# Fitting an antibody to a charged face of ubiquitin-related modifier 1

How does an antibody grip a surface that water already solvates well? This site on ubiquitin-related modifier 1, from Schizosaccharomyces, mixes acids, lysines and exposed backbone with a few leucines and isoleucines. Every polar group that a binder buries loses its water and needs a new partner. Nothing here has been measured: all structures and outcomes are computed predictions.

Target: MAIKVELLGGLDLLFNKQKALSLSLSNLGSTKLGSLIDYMAQIIEKPSQKDLFILNGTVRPGIIVLVNDQDWELLEKEEYNLEEGDEVVFVSTLHGG

Starting antibody Fv: VH: QVQLVQSGAEVKKPGASVKVSCKASGYTYTNGPIEWVRQAPRQGLEWMGEISRDTGKTRLNQKFKDRVTMTRDTSTSTVYMELSSLRSEDTAVYYCARDEVRSNDWYWGQGTLVTVSS VL: DIVMTQTPLSLSVTPGQPASISCRSSQSLLLELGVNALYWYLHKPGQPPQLLIYEASKRASGVPDRFSGSGSGTDFTLKISRVEAEDVGVYYCMQDLQIPYTFGGGTKVEIK

Predicted structure:
């Protein structure tokens, strides 16, 4: 019951330089994408850098969230229910561009 | 609202050990680390270490490395800090704390007074 | 270990007057991505520490705007524009750049 998470655009620096994570859905509080986001926010190594990922209670503006190559805004955002084998990509667009 | 509830005050003799518990309650469980901080009378705040609730991995202040053990029980959402070979200078209020899920604030337990006296 | 040096050790302030507290770190707290790993806490008797400022200059939720933080690298300042009775307590700076996380020695603020 695993999902894949990829971190692009420099976001890996927040997560101990890991560019990809393999996570079990059982490690989340629910199957919702919002629960994955909560989990990601809590494992950021340097608490001072949390708002580079979460700002004002939501994913920071300028970060694109893709689920199986689709923008999460087309999928009910945080209410999307993750399924085994899903590939979630977080891409920061603010640096370099 | 998530609460961190710590075990009650303790009185110990020099040379004994104390084990303080910190339980998360009331909400969806999260896996962020729990920090431990103490304050002795008329002293400042001192970070003791942290434990990952997800992995059980610890990062400890070297000052306490040989005397502190941190453990977790995921089934009860509880972490523990045990301090051994107690001395009078270990008399302090011991706090557990964690980051809030989507903010930059810490949520602190109520504190546990540990008194070490002959 | 990163040494955090606070001055002054205590302040006695007339209500409504400003207060300023300095924190100096033994090495830069500026993280890779441009964020300073510097916090300000208020510790009131009988209560857990309360976060006032994070990232050197950002107020925590619910903290009045009379509190402001400034500085970068090794030198940081907390200012209270108008001290009120509820501001009494001990103020600490703290760094989380590297373990062990360390606090300054504290600055006691009293009303005279």
């Amino acid at each position: 019951m695993a999902i894949k998470v990829e971190l692009l655009g420099g976001l890996d620096l927040l997560f101990n330089k890991q560019k990809a994570l393999s996570l079990s859905l059982s490690n989340l509080g629910s199957t919702k994408l919002g629960s994955l986001i909560d989990y990601m926010a809590q494992i950021i190594e340097k608490p001072s850098q949390k708002d580079l990922f979460i700002l004002n209670g939501t994913v920071r503006p300028g970060i694109i969230v893709l689920v199986n190559d689709q923008d999460w805004e087309l999928l009910e955002k945080e209410e999307y229910n993750l399924e085994e084998g899903d590939e979630v990509v977080f891409v920061s667009t603010l640096h370099g561009g | 609202q998530v609460q961190l509830v710590q075990s009650g005050a303790e009185v110990k003799k020099p040379g004994a050990s104390v084990k303080v518990s910190c339980k998360a309650s009331g909400y969806t469980y999260t896996n962020g680390p729990i920090e431990w901080v103490r304050q002795a009378p008329r002293q400042g705040l001192e970070w003791m270490g942290e434990i990952s609730r997800d992995t059980g991995k610890t990062r400890l202040n070297q000052k306490f490395k040989d005397r502190v053990t941190m453990t977790r029980d995921t089934s009860t959402s509880t972490v523990y800090m045990e301090l051994s070979s107690l001395r009078s200078e270990d008399t302090a209020v011991y706090y557990c704390a964690r980051d809030e899920v989507r903010s930059n604030d810490w949520y602190w337990g109520q504190g546990t007074l540990v008194t070490v006296s002959s | 270990d990163i040494v955090m040096t606070q001055t002054p050790l205590s302040l006695s302030v007339t209500p409504g007057q400003p207060a300023s507290i300095s924190c100096r770190s033994s090495q830069s707290l500026l993280l890779e991505l441009g964020v300073n790993a510097l916090y300000w806490y208020l510790h009131k008797p009988g209560q857990p520490p309360q976060l006032l400022i994070y990232e050197a200059s950002k107020r925590a939720s619910g903290v009045p705007d009379r509190f402001s933080g400034s500085g970068s690298g090794t030198d940081f300042t907390l200012k209270i524009s108008r001290v009120e009775a509820e501001d009494v307590g001990v103020y600490y700076c703290m760094q989380d750049l590297q373990i062990p996380y360390t606090f300054g020695g504290g600055t006691k603020v009293e009303i005279k």

Numbering runs sequentially along each chain, without an antibody scheme. Each mutant is built on and compared with the template, the best design so far.

## The first and second CDR loops

What impact does heavy-chain G32->L have on binding strength? Predicted strength decreases, so the starting design remains the template. The glycine only grazes target Q42, and the mutant cannot be placed reliably on the target. CDR-H1 may need glycine's small size or backbone freedom here.

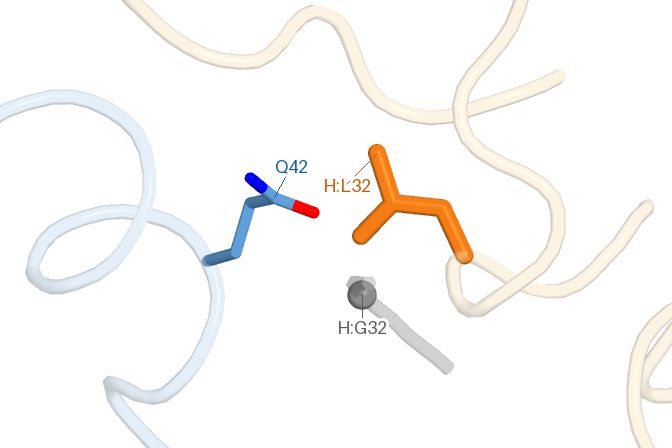
Heavy-chain G32->L beside target Q42, with the old residue gray, the new side chain orange and the target's residues blue. The close-ups each come from a single predicted structure, whose polar contacts are dashed; a bond that most other predictions lack is treated as absent in the text.

Would light-chain A37->L be worth keeping? No, predicted binding declines sharply. The alanine just brushes target S48, and with leucine no dependable complex emerges. A space that suits a methyl group probably cannot hold a larger, branched side chain.

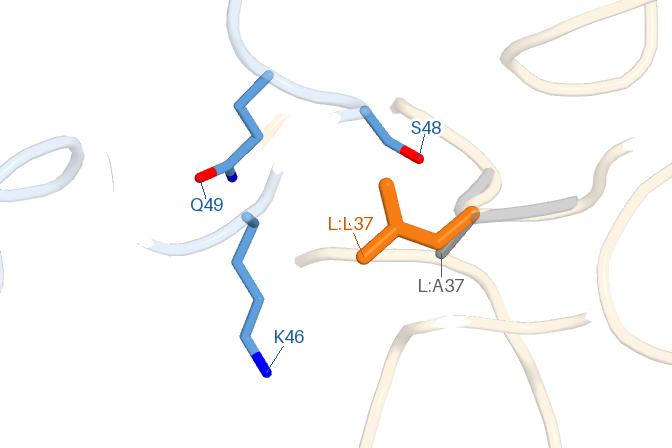
Light-chain A37->L, laid onto the template's pose, with target K46, S48 and Q49.

How does heavy-chain D54->E with light-chain E55->H look for binding? Poor: modelled binding deteriorates, and neither is kept. Heavy-chain D54 has only a glancing contact with target Y39, while light-chain E55 lies near the like charge of target D51. Easing that repulsion sounds helpful, but the mutant's placement is uncertain, and we cannot tell which mutation does the harm.

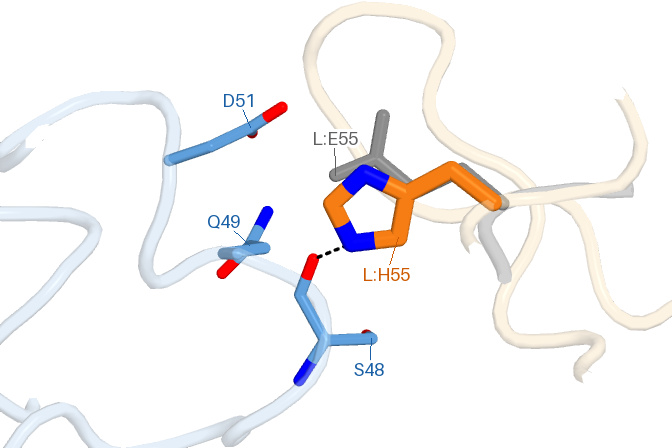
Light-chain E55->H with target S48, Q49 and D51.

## The CDR-H3 loop

Does heavy-chain D99->N make the antibody stick better? Yes, it improves predicted binding and joins the template. The aspartate hardly reaches target P47 and K50, whereas asparagine hydrogen-bonds to K50. Heavy-chain W106 also settles against target P47, and light-chain L33 against target L14. An acid might seem the natural partner for lysine, but a neutral amide may cost less to bury than a poorly paired charge.

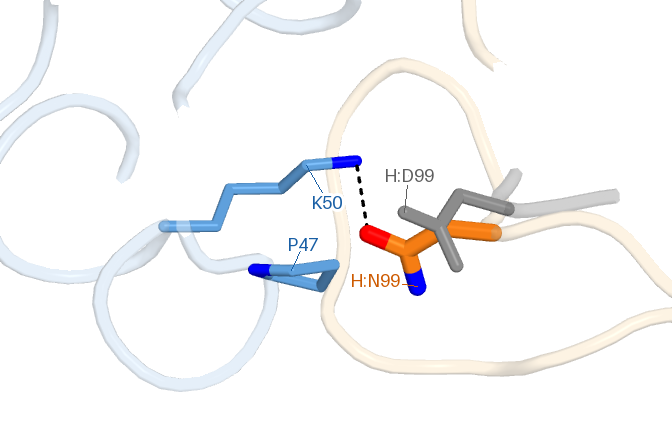
Heavy-chain D99->N with target P47 and K50.

Is heavy-chain V101->Y enhancing, neutral or detrimental for affinity? Strongly detrimental, by prediction, so valine stays. It rests against target D38 and Q42 while its backbone hydrogen-bonds to target K50. The tyrosine mutant finds no convincing fit, perhaps because its ring pushes the loop off the surface.

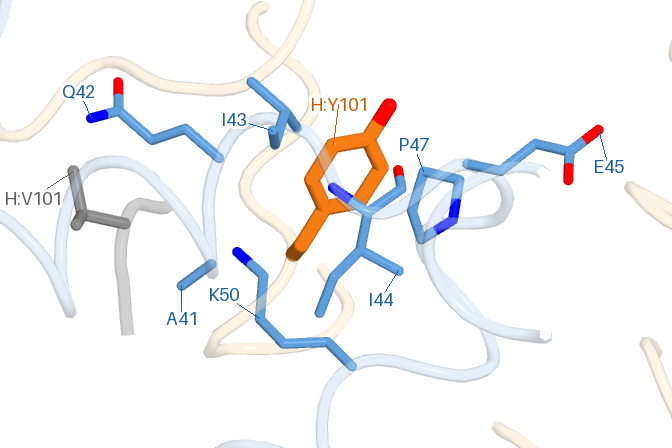
Heavy-chain V101->Y, laid onto the template's pose, with target A41 through E45, P47 and K50.

What do heavy-chain D54->Y and R102->L together do to binding strength? Computed strength falls steeply, and both are dropped. In this template, heavy-chain D54 hydrogen-bonds to target Y39. Heavy-chain R102 forms salt bridges with target D38 and E78, hydrogen-bonds to the backbone of target G34 and G57, and lies against target I37, I54 and G57. The mutant has no trustworthy pose. Leucine cannot supply arginine's polar bonds, although the tyrosine may share the blame.

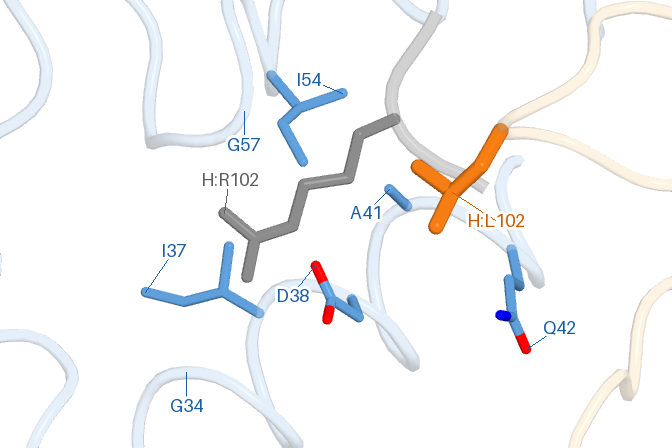
Heavy-chain R102->L with target residues including G34, I37, D38, I54 and G57.

## CDR-L1 and the heavy-chain loops

If light-chain L31->Y and V35->W were adopted, would they earn their place? No, predicted binding declines greatly. Light-chain L31 lies along target K46 and Q49, and light-chain V35 meets target L52. With both aromatics present, the binding geometry is unresolved, which suggests too much bulk at one or both positions.

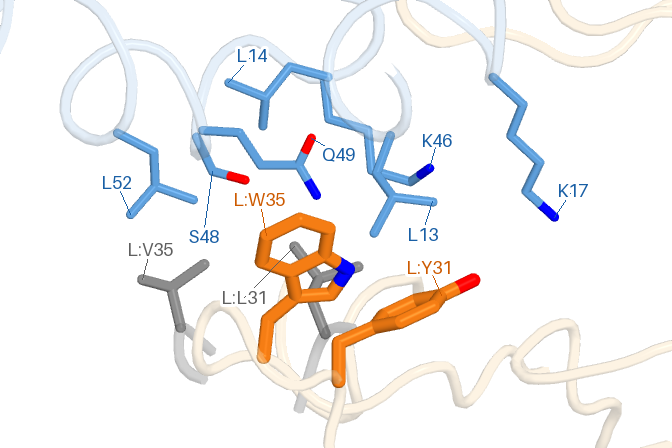
Light-chain L31->Y and V35->W with target residues including L13, K46, Q49 and L52.

How do heavy-chain V101->L and light-chain L31->D look together? Very poor: modelled binding deteriorates badly, and the template stands. No reliable structure shows what replaces the valine's packing on target D38 and Q42, or the original leucine's on target K46 and Q49. The longer side chain could crowd CDR-H3, the aspartate could forfeit nonpolar contact, or both.

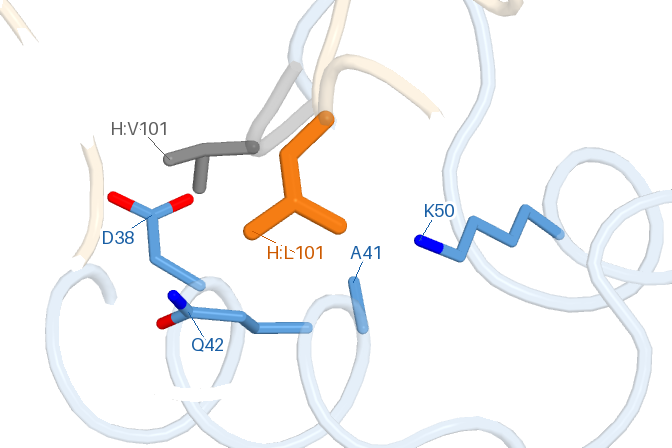
Heavy-chain V101->L with target D38, A41, Q42 and K50.

Does heavy-chain T28->N help the antibody hold on? No, predicted binding stays roughly where it was, and threonine remains. Neither residue makes a lasting target contact from this CDR-H1 position, so there is probably little to gain or lose.

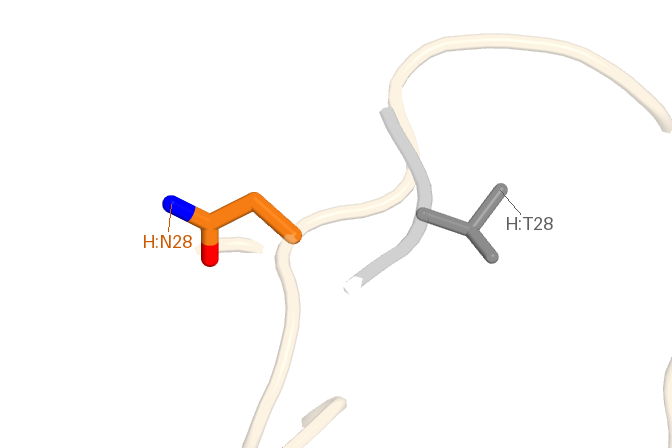
Heavy-chain T28->N, with the template laid onto the mutant's pose and no target residue close enough to draw.

How should we classify light-chain V35->Y: enhancing, neutral or detrimental? Severely detrimental to computed affinity, so it is set aside. Valine nestles against target L52, while the tyrosine mutant cannot be positioned with confidence. An aromatic here is damaging by itself, consistent with crowding in the earlier tryptophan-containing pair.

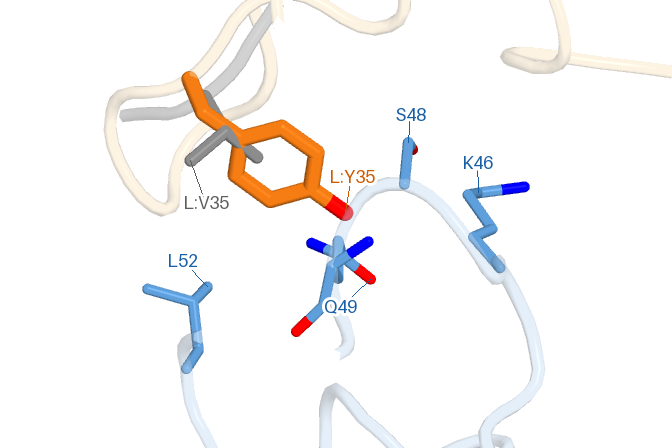
Light-chain V35->Y, laid onto the template's pose, with target K46, S48, Q49 and L52.

## Around target E45 and K46

What is the impact of heavy-chain P33->K? Predicted binding strength increases, and this mutant becomes the template. Proline merely skims target Q42, but lysine donates a hydrogen bond to the backbone of target E45. That added reach apparently outweighs a lost hydrogen bond between heavy-chain N104 and the backbone of target P47.

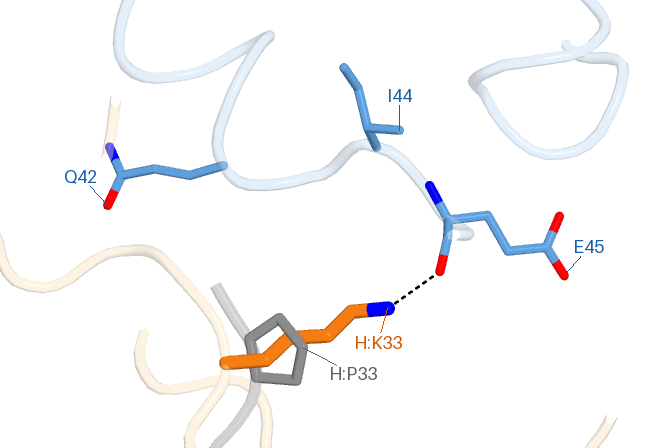
Heavy-chain P33->K with target Q42, I44 and E45.

Would heavy-chain E100->A with light-chain L97->D be worth keeping? Yes, modelled binding improves, and both carry forward. The leucine scarcely meets target K46, whereas aspartate makes a salt bridge and a backbone hydrogen bond with it. Alanine preserves the glutamate's backbone hydrogen bond to target K50. The new charge pair is a plausible explanation, but neither mutation is tested alone.

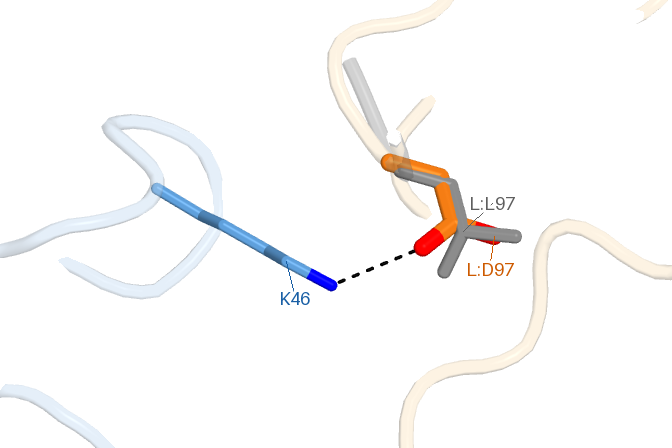
Light-chain L97->D with target K46.

## The heavy-chain side

How does heavy-chain Y29->A look for binding? Unremarkable, with predicted binding about the same, so tyrosine stays. Neither side chain touches the target consistently in this comparison, which may be why losing a whole ring matters so little.

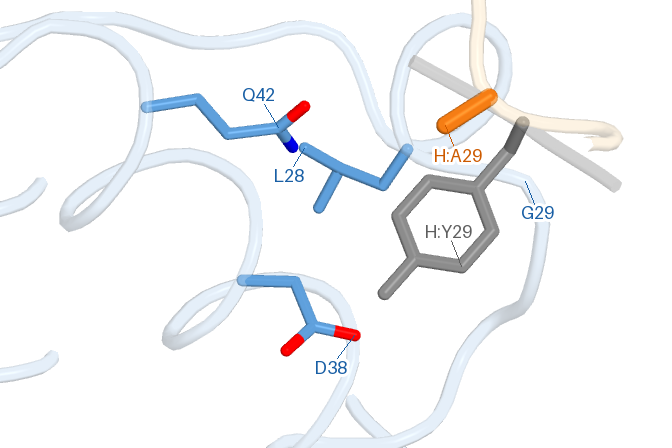
Heavy-chain Y29->A with target L28, G29, D38 and Q42.

Does heavy-chain R102->H make the antibody stick better? No, it makes predicted binding worse, and arginine is retained. Histidine hydrogen-bonds to target D38 and touches target D38 and G57, but gives up the salt bridges, the bonds to the target's backbone and the contact with target I37 and I54. It seems too short and too weakly charged for this site. New packing of light-chain D96 against target P47 does not make up the difference.

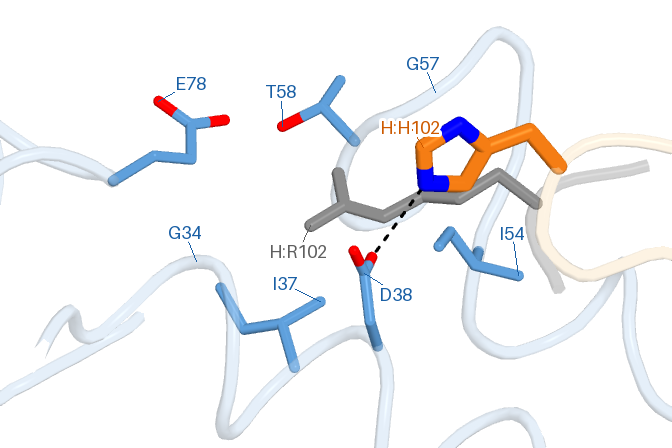
Heavy-chain R102->H with target residues including G34, D38, G57 and E78.

Is heavy-chain Y27->N enhancing, neutral or detrimental? Neutral for expected affinity, leaving the template as it is. Neither the ring nor the smaller amide engages the target steadily, much as at the neighbouring CDR-H1 positions.

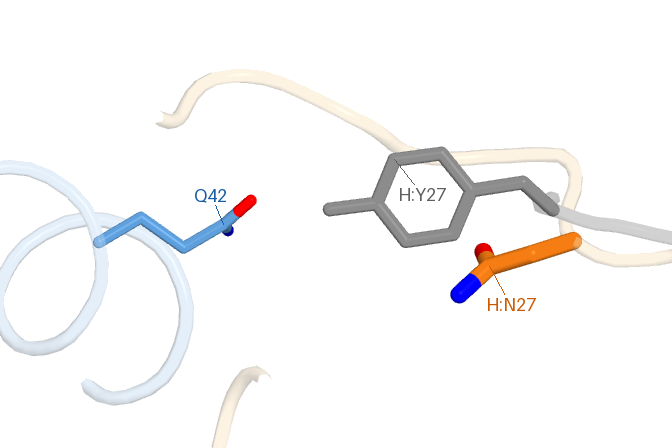
Heavy-chain Y27->N with target Q42.

What happens to binding strength with heavy-chain D54->N and R102->K? It is predicted to decrease, so neither is adopted. Asparagine still leans on target Y39, but its hydrogen bond moves from that residue to the backbone of target N27. Lysine keeps the salt bridge to target D38 and the packing on target G57, losing arginine's other contacts. Heavy-chain N31 also loses hydrogen bonds to target N27 and Q42, and heavy-chain V101 its packing on Q42. Positive charge alone seems insufficient to replace arginine, though the paired mutation clouds that inference.

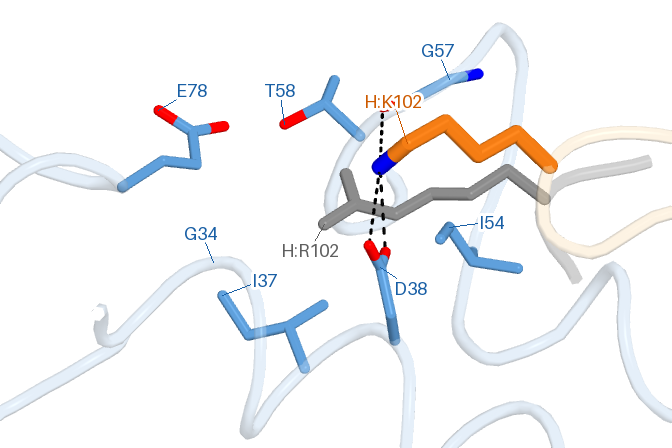
Heavy-chain R102->K with target residues including G34, D38, G57 and E78.

## The light-chain side

If light-chain Y101->W were adopted, would it be worth keeping? Yes, computed binding improves, and it enters the template. Tyrosine only brushes target E45 and P47, while tryptophan sits against P47. The broader ring probably covers the proline better, enough to offset a lost backbone hydrogen bond between heavy-chain N31 and target Q42.

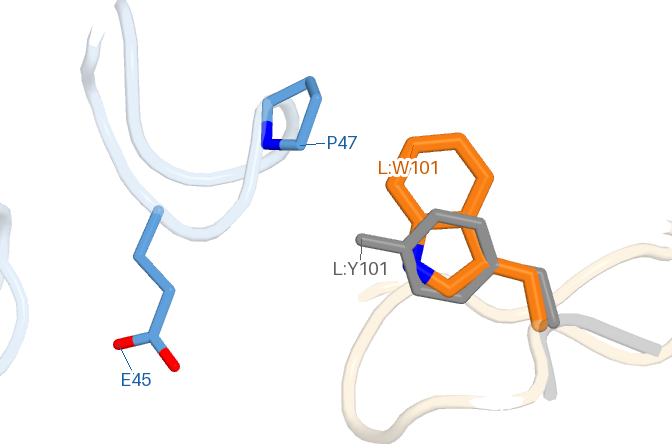
Light-chain Y101->W with target E45 and P47.

How does light-chain E32->M look for binding? Unremarkable: predicted binding hardly moves, and glutamate stays. Glutamate touches target L13, and methionine extends that contact to target L14 and L52, while heavy-chain R59 gains a salt bridge with target E45. However, light-chain L33 lets go of target L13 and L14, and light-chain L31 of target K46. The gains and losses appear to cancel.

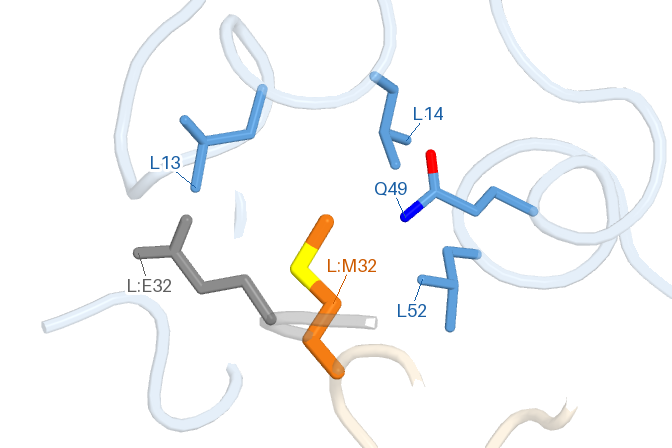
Light-chain E32->M with target L13, L14, Q49 and L52.

## The whole interface

The best design carries heavy-chain P33->K, D99->N and E100->A with light-chain L97->D and Y101->W. It is predicted to bind far better than the starting antibody, and its interface is modelled with confidence.

Its sequence: VH: QVQLVQSGAEVKKPGASVKVSCKASGYTYTNGKIEWVRQAPRQGLEWMGEISRDTGKTRLNQKFKDRVTMTRDTSTSTVYMELSSLRSEDTAVYYCARNAVRSNDWYWGQGTLVTVSS VL: DIVMTQTPLSLSVTPGQPASISCRSSQSLLLELGVNALYWYLHKPGQPPQLLIYEASKRASGVPDRFSGSGSGTDFTLKISRVEAEDVGVYYCMQDDQIPWTFGGGTKVEIK

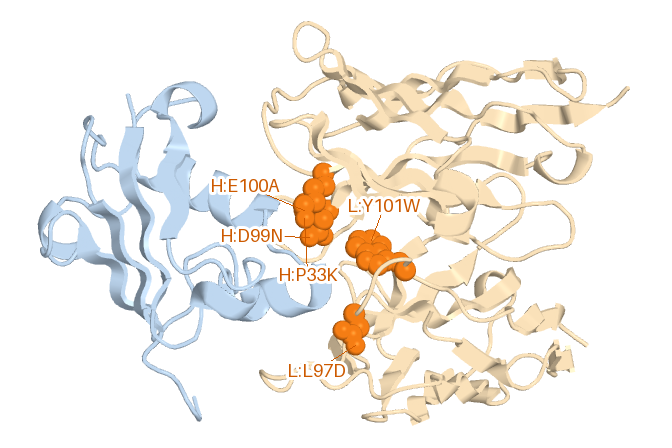
The whole final complex, with the target pale blue, the antibody pale orange and side chains that differ from the start as orange spheres.

So what does this target want? In CDR-H3, the predictions favor arginine at heavy-chain 102, joining target D38 and E78 to nearby backbone, and a compact valine at 101. Target K50 is held by the neutral amide of heavy-chain N99 and by backbone hydrogen bonds with heavy-chain 100, 101 and 103. Lysine is preferred to proline at heavy-chain 33, although its bond to target E45 is not a steady feature of the final model.

On the light chain, the predictions favor a broad aromatic at 101 against target P47, and aspartate at 97 opposite target K46, at least alongside heavy-chain A100. The aliphatic light-chain L31, L33 and V35 cover target K46, Q49 and the leucine patch of L13, L14 and L52, while light-chain Y39 and D96 hydrogen-bond to target S48.

The predictions argue against replacing heavy-chain R102, placing leucine at heavy-chain 32 or light-chain 37, and putting aromatics at heavy-chain 101 or light-chain 35. They offer little reward for changing heavy-chain 27 to 29, or for a new contact that comes at a neighbour's expense.